# Side-chain replacements in a minibinder against the putative nuclease YhcG

The target is the bacterial putative nuclease YhcG.

Target sequence: MQLNQSIISDIKSIIVQSKDKTIRAVDHQRTLMYWHIGKRIFEEEQEGKDRADYGKYLIKYLSEQLQPEFGSGFSKKQLNWYRQFFRTFPIVSALRTQ

Starting binder sequence: NPPPPTLDQVIAFTKKVIRKGATLMTLFQIAIFLMEALPNSGDDERDNRFMSKAFAILGAAADANKAGDTAEVKKLLRKLIKLIRAFQ

Co-folded model of the target and the binder:
Amino acid sequence: MQLNQSIISDIKSIIVQSKDKTIRAVDHQRTLMYWHIGKRIFEEEQEGKDRADYGKYLIKYLSEQLQPEFGSGFSKKQLNWYRQFFRTFPIVSALRTQ
Amino acid sequence: NPPPPTLDQVIAFTKKVIRKGATLMTLFQIAIFLMEALPNSGDDERDNRFMSKAFAILGAAADANKAGDTAEVKKLLRKLIKLIRAFQ
């Protein structure tokens, strides 16, 4: 009994730990993705910089271009939140990978 | 294709972060999960006001975390949980 239980337990632990690492890596990359999207939107606004309205037009245009391909996570409201997320945490992305 | 988290799941994750100790990454993950979880209420102004308050709390928590002020991080994350519950 112990022999079969020990190898089964060890293999289950290997599977669970590997799945946990994969889930954490995916969550980490999603977090970095949203932060980088926010950063890129902010940078584009700075380049169009004479007008506050440029940012509103930009968000609308981006949502129209991105949402059909990438889905519901790219509404105007969510793109605004990604920009605000970057502004709240303007930390260099390398810090998050450290 | 996993479904977006619910606000109850974001609360549960935030409680786990309080219990285990926050990192900058877990504070970022709370922000991401909130952005994914927030239902479309049909009231964008209400949703935006909530998210602005949540970001302010999470920004303060990140600052407290950098200062090593664990008690302040926990206090702010409990405040965030109350904000989420009041929004529901």
């Amino acid at each position: 009994m112990q022999l079969n239980q020990s190898i089964i337990s060890d293999i289950k632990s290997i599977i669970v730990q590997s799945k946990d690492k994969t889930i954490r890596a995916v969550d980490h990359q999603r977090t970095l993705m949203y932060w980088h999207i926010g950063k890129r939107i902010f940078e584009e606004e700075q380049e169009g910089k004479d007008r506050a309205d440029y940012g509103k037009y930009l968000i609308k245009y981006l949502s129209e271009q991105l949402q059909p391909e990438f889905g519901s996570g790219f509404s105007k409201k969510q793109l605004n939140w990604y920009r605000q997320f970057f502004r709240t945490f303007p930390i260099v992305s390398a810090l998050r990978t450290q | 294709n996993p479904p977006p988290p619910t606000l109850d799941q974001v609360i549960a994750f935030t409680k786990k972060v309080i219990r285990k100790g926050a990192t900058l990454m877990t504070l970022f993950q709370i922000a991401i999960f909130l952005m994914e979880a927030l239902p479309n209420s049909g009231d964008d102004e209400r949703d935006n006001r909530f998210m602005s308050k949540a970001f302010a709390i999470l920004g303060a928590a990140a600052d407290a975390n950098k200062a090593g002020d664990t008690a302040e991080v926990k206090k702010l994350l409990r405040k965030l949980i109350k904000l989420i519950r009041a929004f529901q």

All structures here, and all judgments of whether a replacement strengthens, weakens or preserves binding, are computed rather than measured.

1. The first replacement, N40H, leaves predicted affinity for the target about as it is. Binder N40 lies in a loop and only grazes target K77, and histidine makes similarly faint contact with target S72 and K77. Although binder F33 picks up packing against target D27, the new ring itself finds little to rest on. The starting design remains the parent, the best design so far, on which the next round is built.

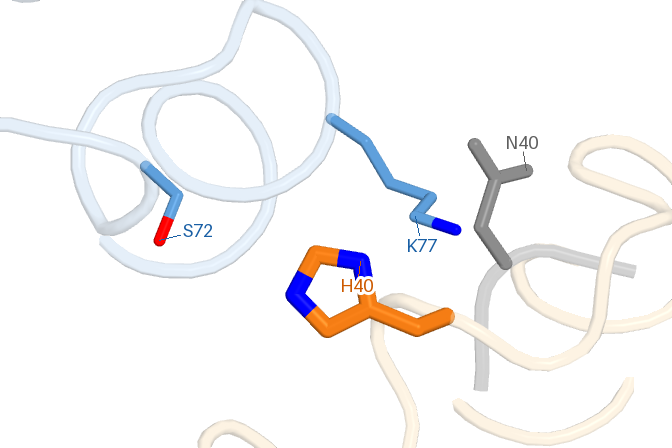
N40H beside target S72 and K77, with the old side chain in gray, the new one in orange and target residues in blue. These views use one predicted model apiece and draw its polar contacts as dashes; some don't hold up in repeat predictions, and the text doesn't count them.

2. When D47Q is modeled, the stability of the complex is essentially unaffected. In helix 3 of the binder, D47 forms a salt bridge with target K77 and lies against target W81. Glutamine keeps both partners, now hydrogen bonding to the lysine, which also gains backbone hydrogen bonds with binder P39 and N40. These neutral bonds may make up for the lost charge pairing. The parent keeps D47.

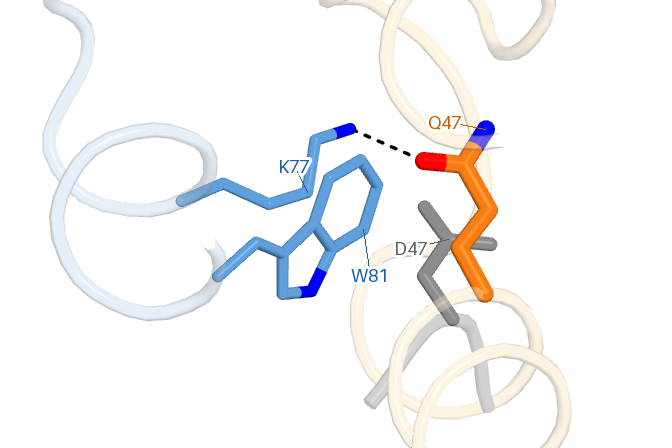
D47Q with target K77 and W81.

3. N48F is predicted to leave the binder holding the target less tightly. Binder N48, in helix 3, hydrogen bonds to target W81. Phenylalanine has no polar group to continue that bond and only brushes target N80 and Q84. A specific polar contact seems to have been traded for a poorly seated ring, and new packing between binder F55 and target T88 does not cover the loss. N48 stays.

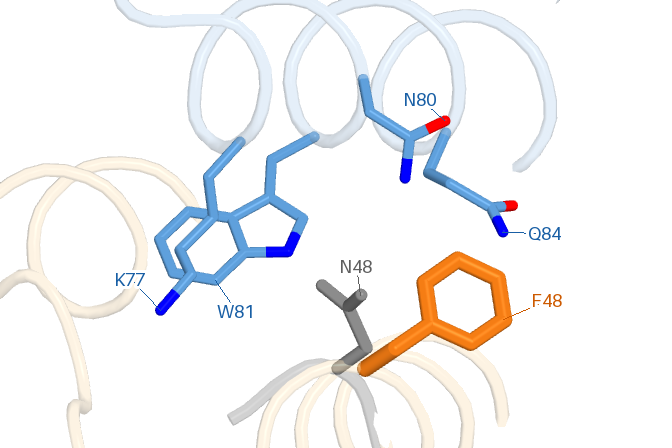
N48F among target K77, N80, W81 and Q84.

4. P39Q yields a binder that is expected to grip the target more firmly than the parent does. The proline, in the binder loop after helix 2, has no lasting contact with the target, whereas glutamine hydrogen bonds to target S72 and rests against target Q78. Backbone hydrogen bonds also appear from binder M35 to target Q78 and from binder L38 to target K77. The gain plausibly comes both from the new amide and from lifting proline's restraint on the backbone. This variant becomes the parent.

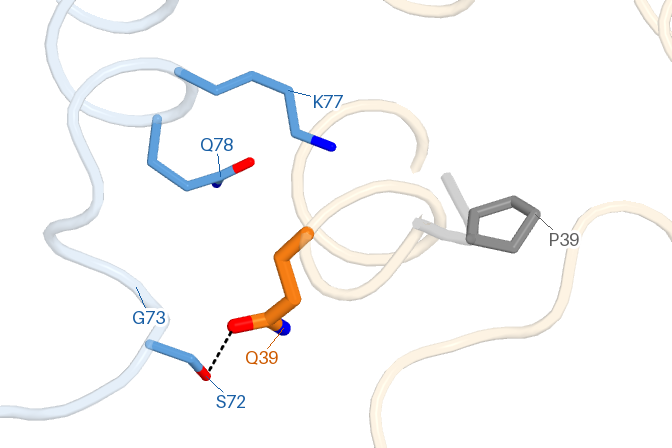
P39Q near target S72, G73, K77 and Q78, with the old binder overlaid on the new pose.

5. In the L24F/I32L/Q39L/M51L variant, the modeled interaction with the target is weakened. Binder positions 24 and 51 keep their respective partners, target A94 and W81, while position 32 exchanges target F85 for R30. Leucine at binder position 39 still meets target Q78 but cannot hydrogen bond to S72. The bonds from binder M35 to target Q78 and from binder E36 to target Y34 disappear too. Lost polar contacts are a reasonable explanation, though no single replacement can be blamed. The parent is retained.

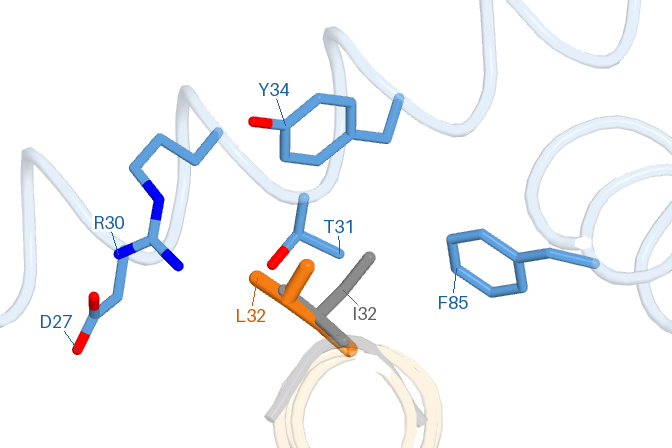
I32L with target D27, R30, T31, Y34 and F85.

6. With D44R, computed affinity for the target stays about the same. Binder D44, in helix 3, both packs against target K77 and forms a salt bridge with it, and arginine retains only the packing. That even a charge reversal is tolerated suggests that this salt bridge contributes little, as is common for ion pairs exposed to water. The parent keeps D44.

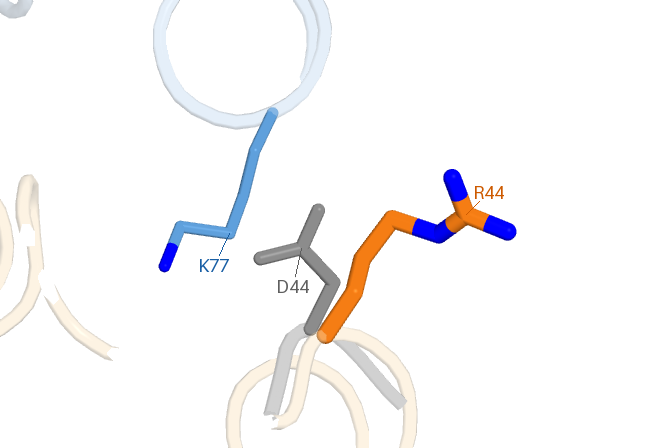
D44R next to target K77.

7. When I32W is modeled, the complex is stabilized. From helix 2 of the binder, tryptophan touches the same target residues as isoleucine: T31, Y34 and F85. Nearby, binder L24 gains target F89 and L95, and binder L27 also reaches F89, while some contacts lapse, including the backbone bond from binder M35 to target Q78. The broad ring may cover its patch more fully, or the benefit may lie in how the rest of the helix settles. W32 is carried forward.

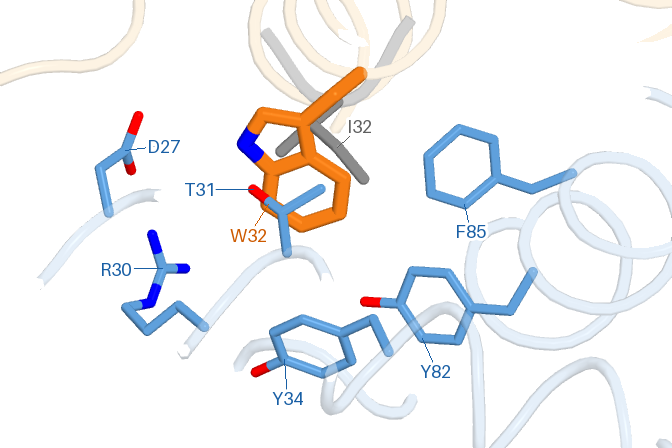
I32W facing target T31, Y34, F85 and their neighbors.

8. By prediction, L38Y/Q39N/M51W/F55K leaves the binder attached far less tightly. In the parent, binder L38, M51 and F55 gather around target W81, with F55 also covering target Q84, F85 and T88, and binder Q39 hydrogen bonds to target Q78. The variant cannot be placed reliably on the target, so its contacts are unknown. Crowding the target tryptophan with larger rings and putting a charge into a hydrophobic patch are both plausible causes, but this round cannot separate them. None of the replacements is kept.

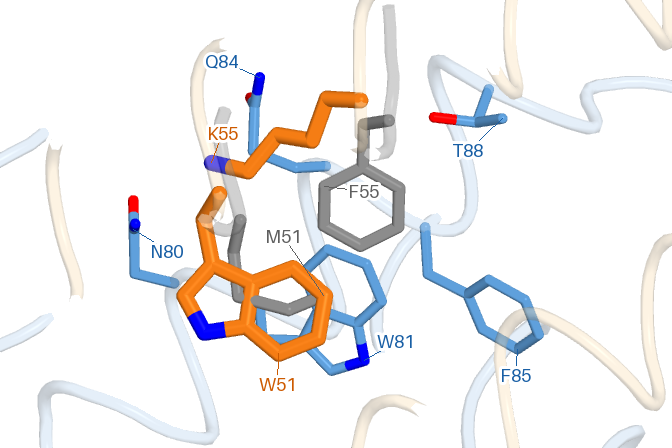
F55K and M51W with target N80, W81, Q84, F85 and T88.

9. F28L gives a binder with a firmer predicted grip than the parent's. Binder F28, in helix 2, contacts target T31, W35, F85, F89 and L95, and the smaller leucine retains F85, F89 and L95. Meanwhile binder Q29 reaches target T31, and binder W32 leaves target F85 and gains D27 and R30. The contacts of leucine alone do not explain the improvement, which may come from the helix seating differently without the rigid ring. L28 joins the parent.

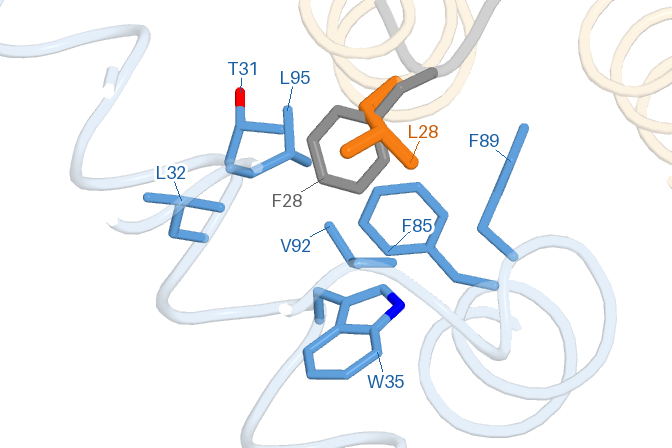
F28L among target T31, W35, F85, F89 and L95.

10. In the A31W variant, the computed interaction is greatly weakened. Binder A31, in helix 2, sits against target F85. Tryptophan touches the same residue, but the binder shifts on the target, losing the packing of Q29 on target T31 and of F33 on target D27, along with the backbone bond from M35 to target Q78. The likely reason is that a space suited to a methyl group cannot take an indole without displacing the helix. The parent is unchanged.

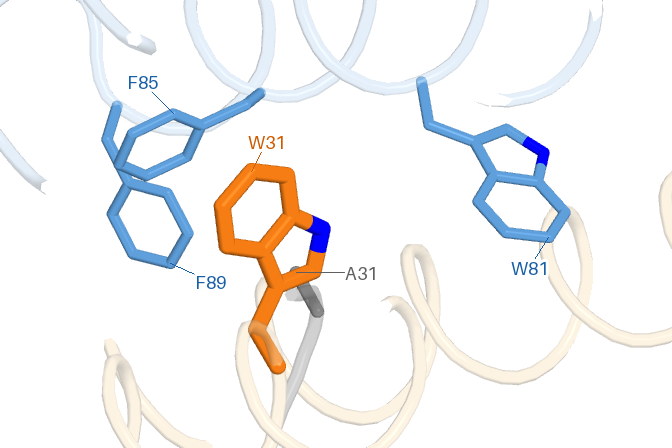
A31W with target W81, F85 and F89.

11. The combination L28M/A31G/W32A/E36L improves predicted affinity for the target. All four positions lie in helix 2 of the binder. M28 keeps target F85 and F89 and extends to T31 and W35, while G31 scarcely reaches target F85. A32 retains target T31 and Y34, and L36 packs against target R30 in place of a salt bridge. Binder L24 also gains target F89, and binder M35 gains target Y34. Smaller side chains may let the helix nestle closer while flexible methionine fills the available space, but the credit belongs to the set. Tryptophan at position 32 is evidently dispensable in this context. All four replacements pass into the parent.

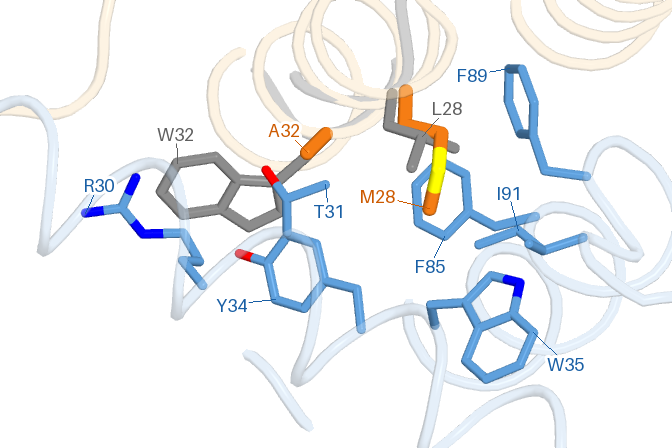
L28M and W32A with target R30, T31, Y34, W35, F85 and F89.

12. When G59T is modeled, the complex is about as stable as before. Binder G59, in helix 3, makes only glancing contact with target T88, and threonine does no more. The position appears to lie at the rim of the interface, where a small added side chain neither clashes nor finds a useful partner. The parent keeps G59.

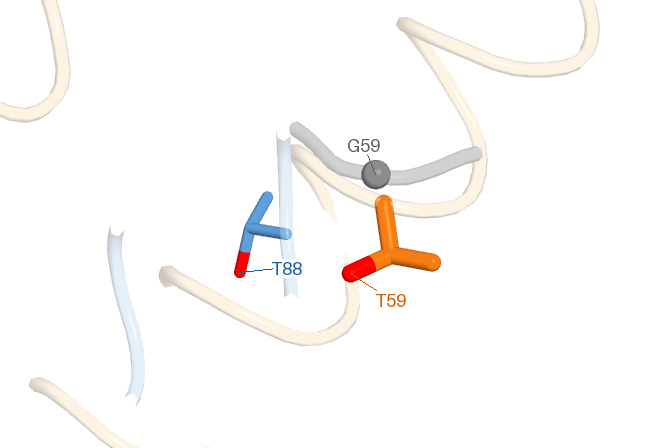
G59T near target T88.

13. F87Q is expected to leave the binder holding the target about as tightly as the parent does. Position 87 is in helix 4 of the binder, and neither phenylalanine nor glutamine makes sustained contact with the target. Even a marked change in polarity seems to matter little to binding when it falls outside the interface. F87 is retained.

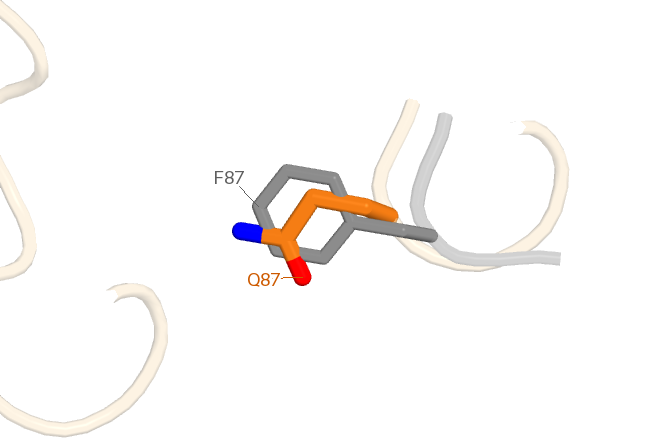
F87Q, with no target residue near enough to be shown.

14. N40E produces a binder whose modeled grip roughly matches the parent's. In the current parent, the binder's loop residue N40 hydrogen bonds to target S72, and glutamate bonds to the same partner. Either an amide or a carboxylate can accept a hydrogen bond from serine, so the added charge apparently brings nothing further. N40 stays.

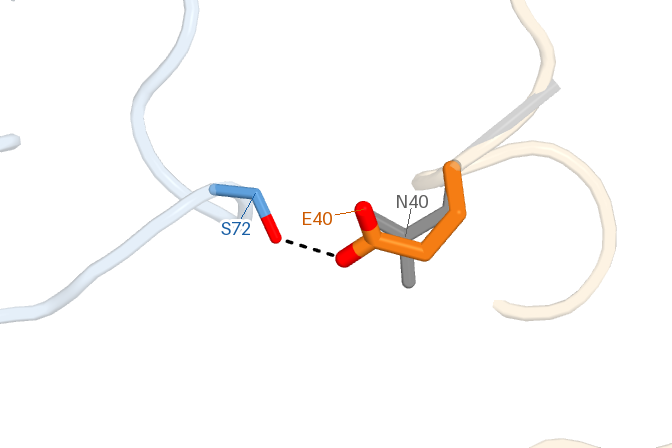
N40E beside target S72.

15. In the Q39T variant, the predicted interaction is preserved. Binder Q39 hydrogen bonds to target S72 and lies against target S72, G73 and Q78. The shorter threonine still touches the serine but directs its hydrogen bond to target Q78. This suggests that the site rewards a polar side chain able to bond locally, with some freedom in the choice of partner. The parent keeps Q39.

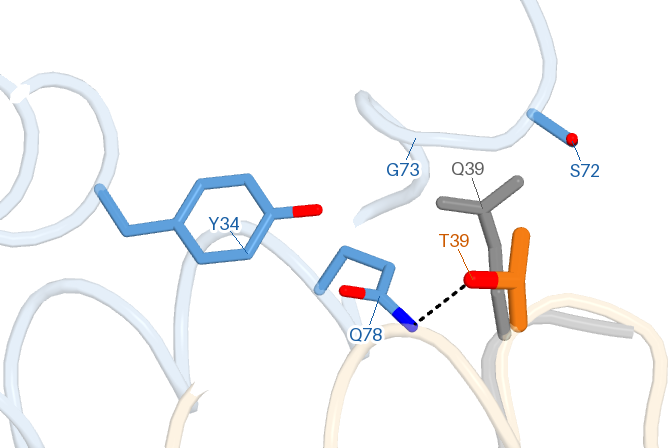
Q39T with target Y34, S72, G73 and Q78.

16. The set L27W/Q29S/N40H/D44M weakens computed affinity for the target. Binder W27 meets target F89, as leucine does. However, binder S29 nearly loses touch with target T31, H40 gives up the hydrogen bond to target S72, and M44 contacts target K77 without a salt bridge. Binder A62 also parts from target F89. Since N40H and the loss of that salt bridge are each tolerated in earlier parents, the cause may lie at positions 27 and 29 or in several small losses adding up. The set is not carried forward.

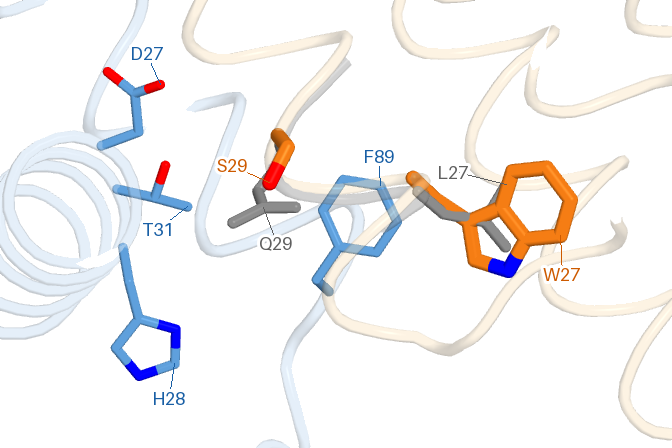
Q29S and L27W with target D27, H28, T31 and F89.

17. When G31S is modeled, the stability of the complex hardly changes. Serine in helix 2 restores the packing against target F85 that glycine largely lacks, while binder M25 loses contact with target L32. Taken with the A31W result, this points to a site with room for a small side chain but not a bulky one. The parent keeps G31.

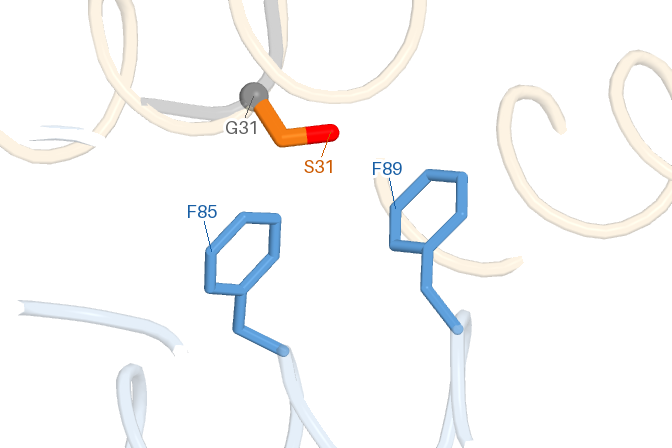
G31S beside target F85 and F89.

The best design overall is the one from round 11. It differs from the start by F28M/A31G/I32A/E36L/P39Q, is predicted to bind far better, and has a confidently modeled interface.

Final binder sequence: NPPPPTLDQVIAFTKKVIRKGATLMTLMQIGAFLMLALQNSGDDERDNRFMSKAFAILGAAADANKAGDTAEVKKLLRKLIKLIRAFQ

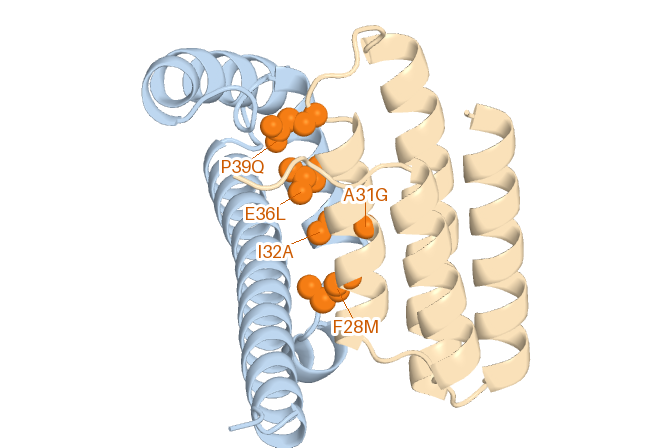
The whole final complex, with the target in pale blue, the binder in pale orange and the side chains that differ from the start as orange spheres.

The predictions favor a binder that covers the target's aromatic surface with well-fitted hydrophobic side chains. Binder M35, L38, M51 and F55 surround target W81, while binder L24, L27, M28 and A62 meet target F89. Along helix 2, fit appears to count for more than size. Binder position 28 does better with leucine than with phenylalanine, and position 31 is best kept small. Methionine at 28, glycine at 31, alanine at 32 and leucine at 36 are favored as a group, although tryptophan at 32 helps in a different setting.

Beside this surface, the predictions favor hydrogen bonding: glutamine or threonine at binder position 39 for target S72 or Q78, and asparagine at binder position 48 for target W81. The salt bridges from binder D44 and D47 to target K77 can each be given up singly, and binder positions 40, 59 and 87 tolerate the single replacements tried. The changes to avoid are a bulky ring at binder position 31, phenylalanine at 48, proline at 39, and combinations that strip away several polar contacts or bring both bulk and charge into the cluster around target W81.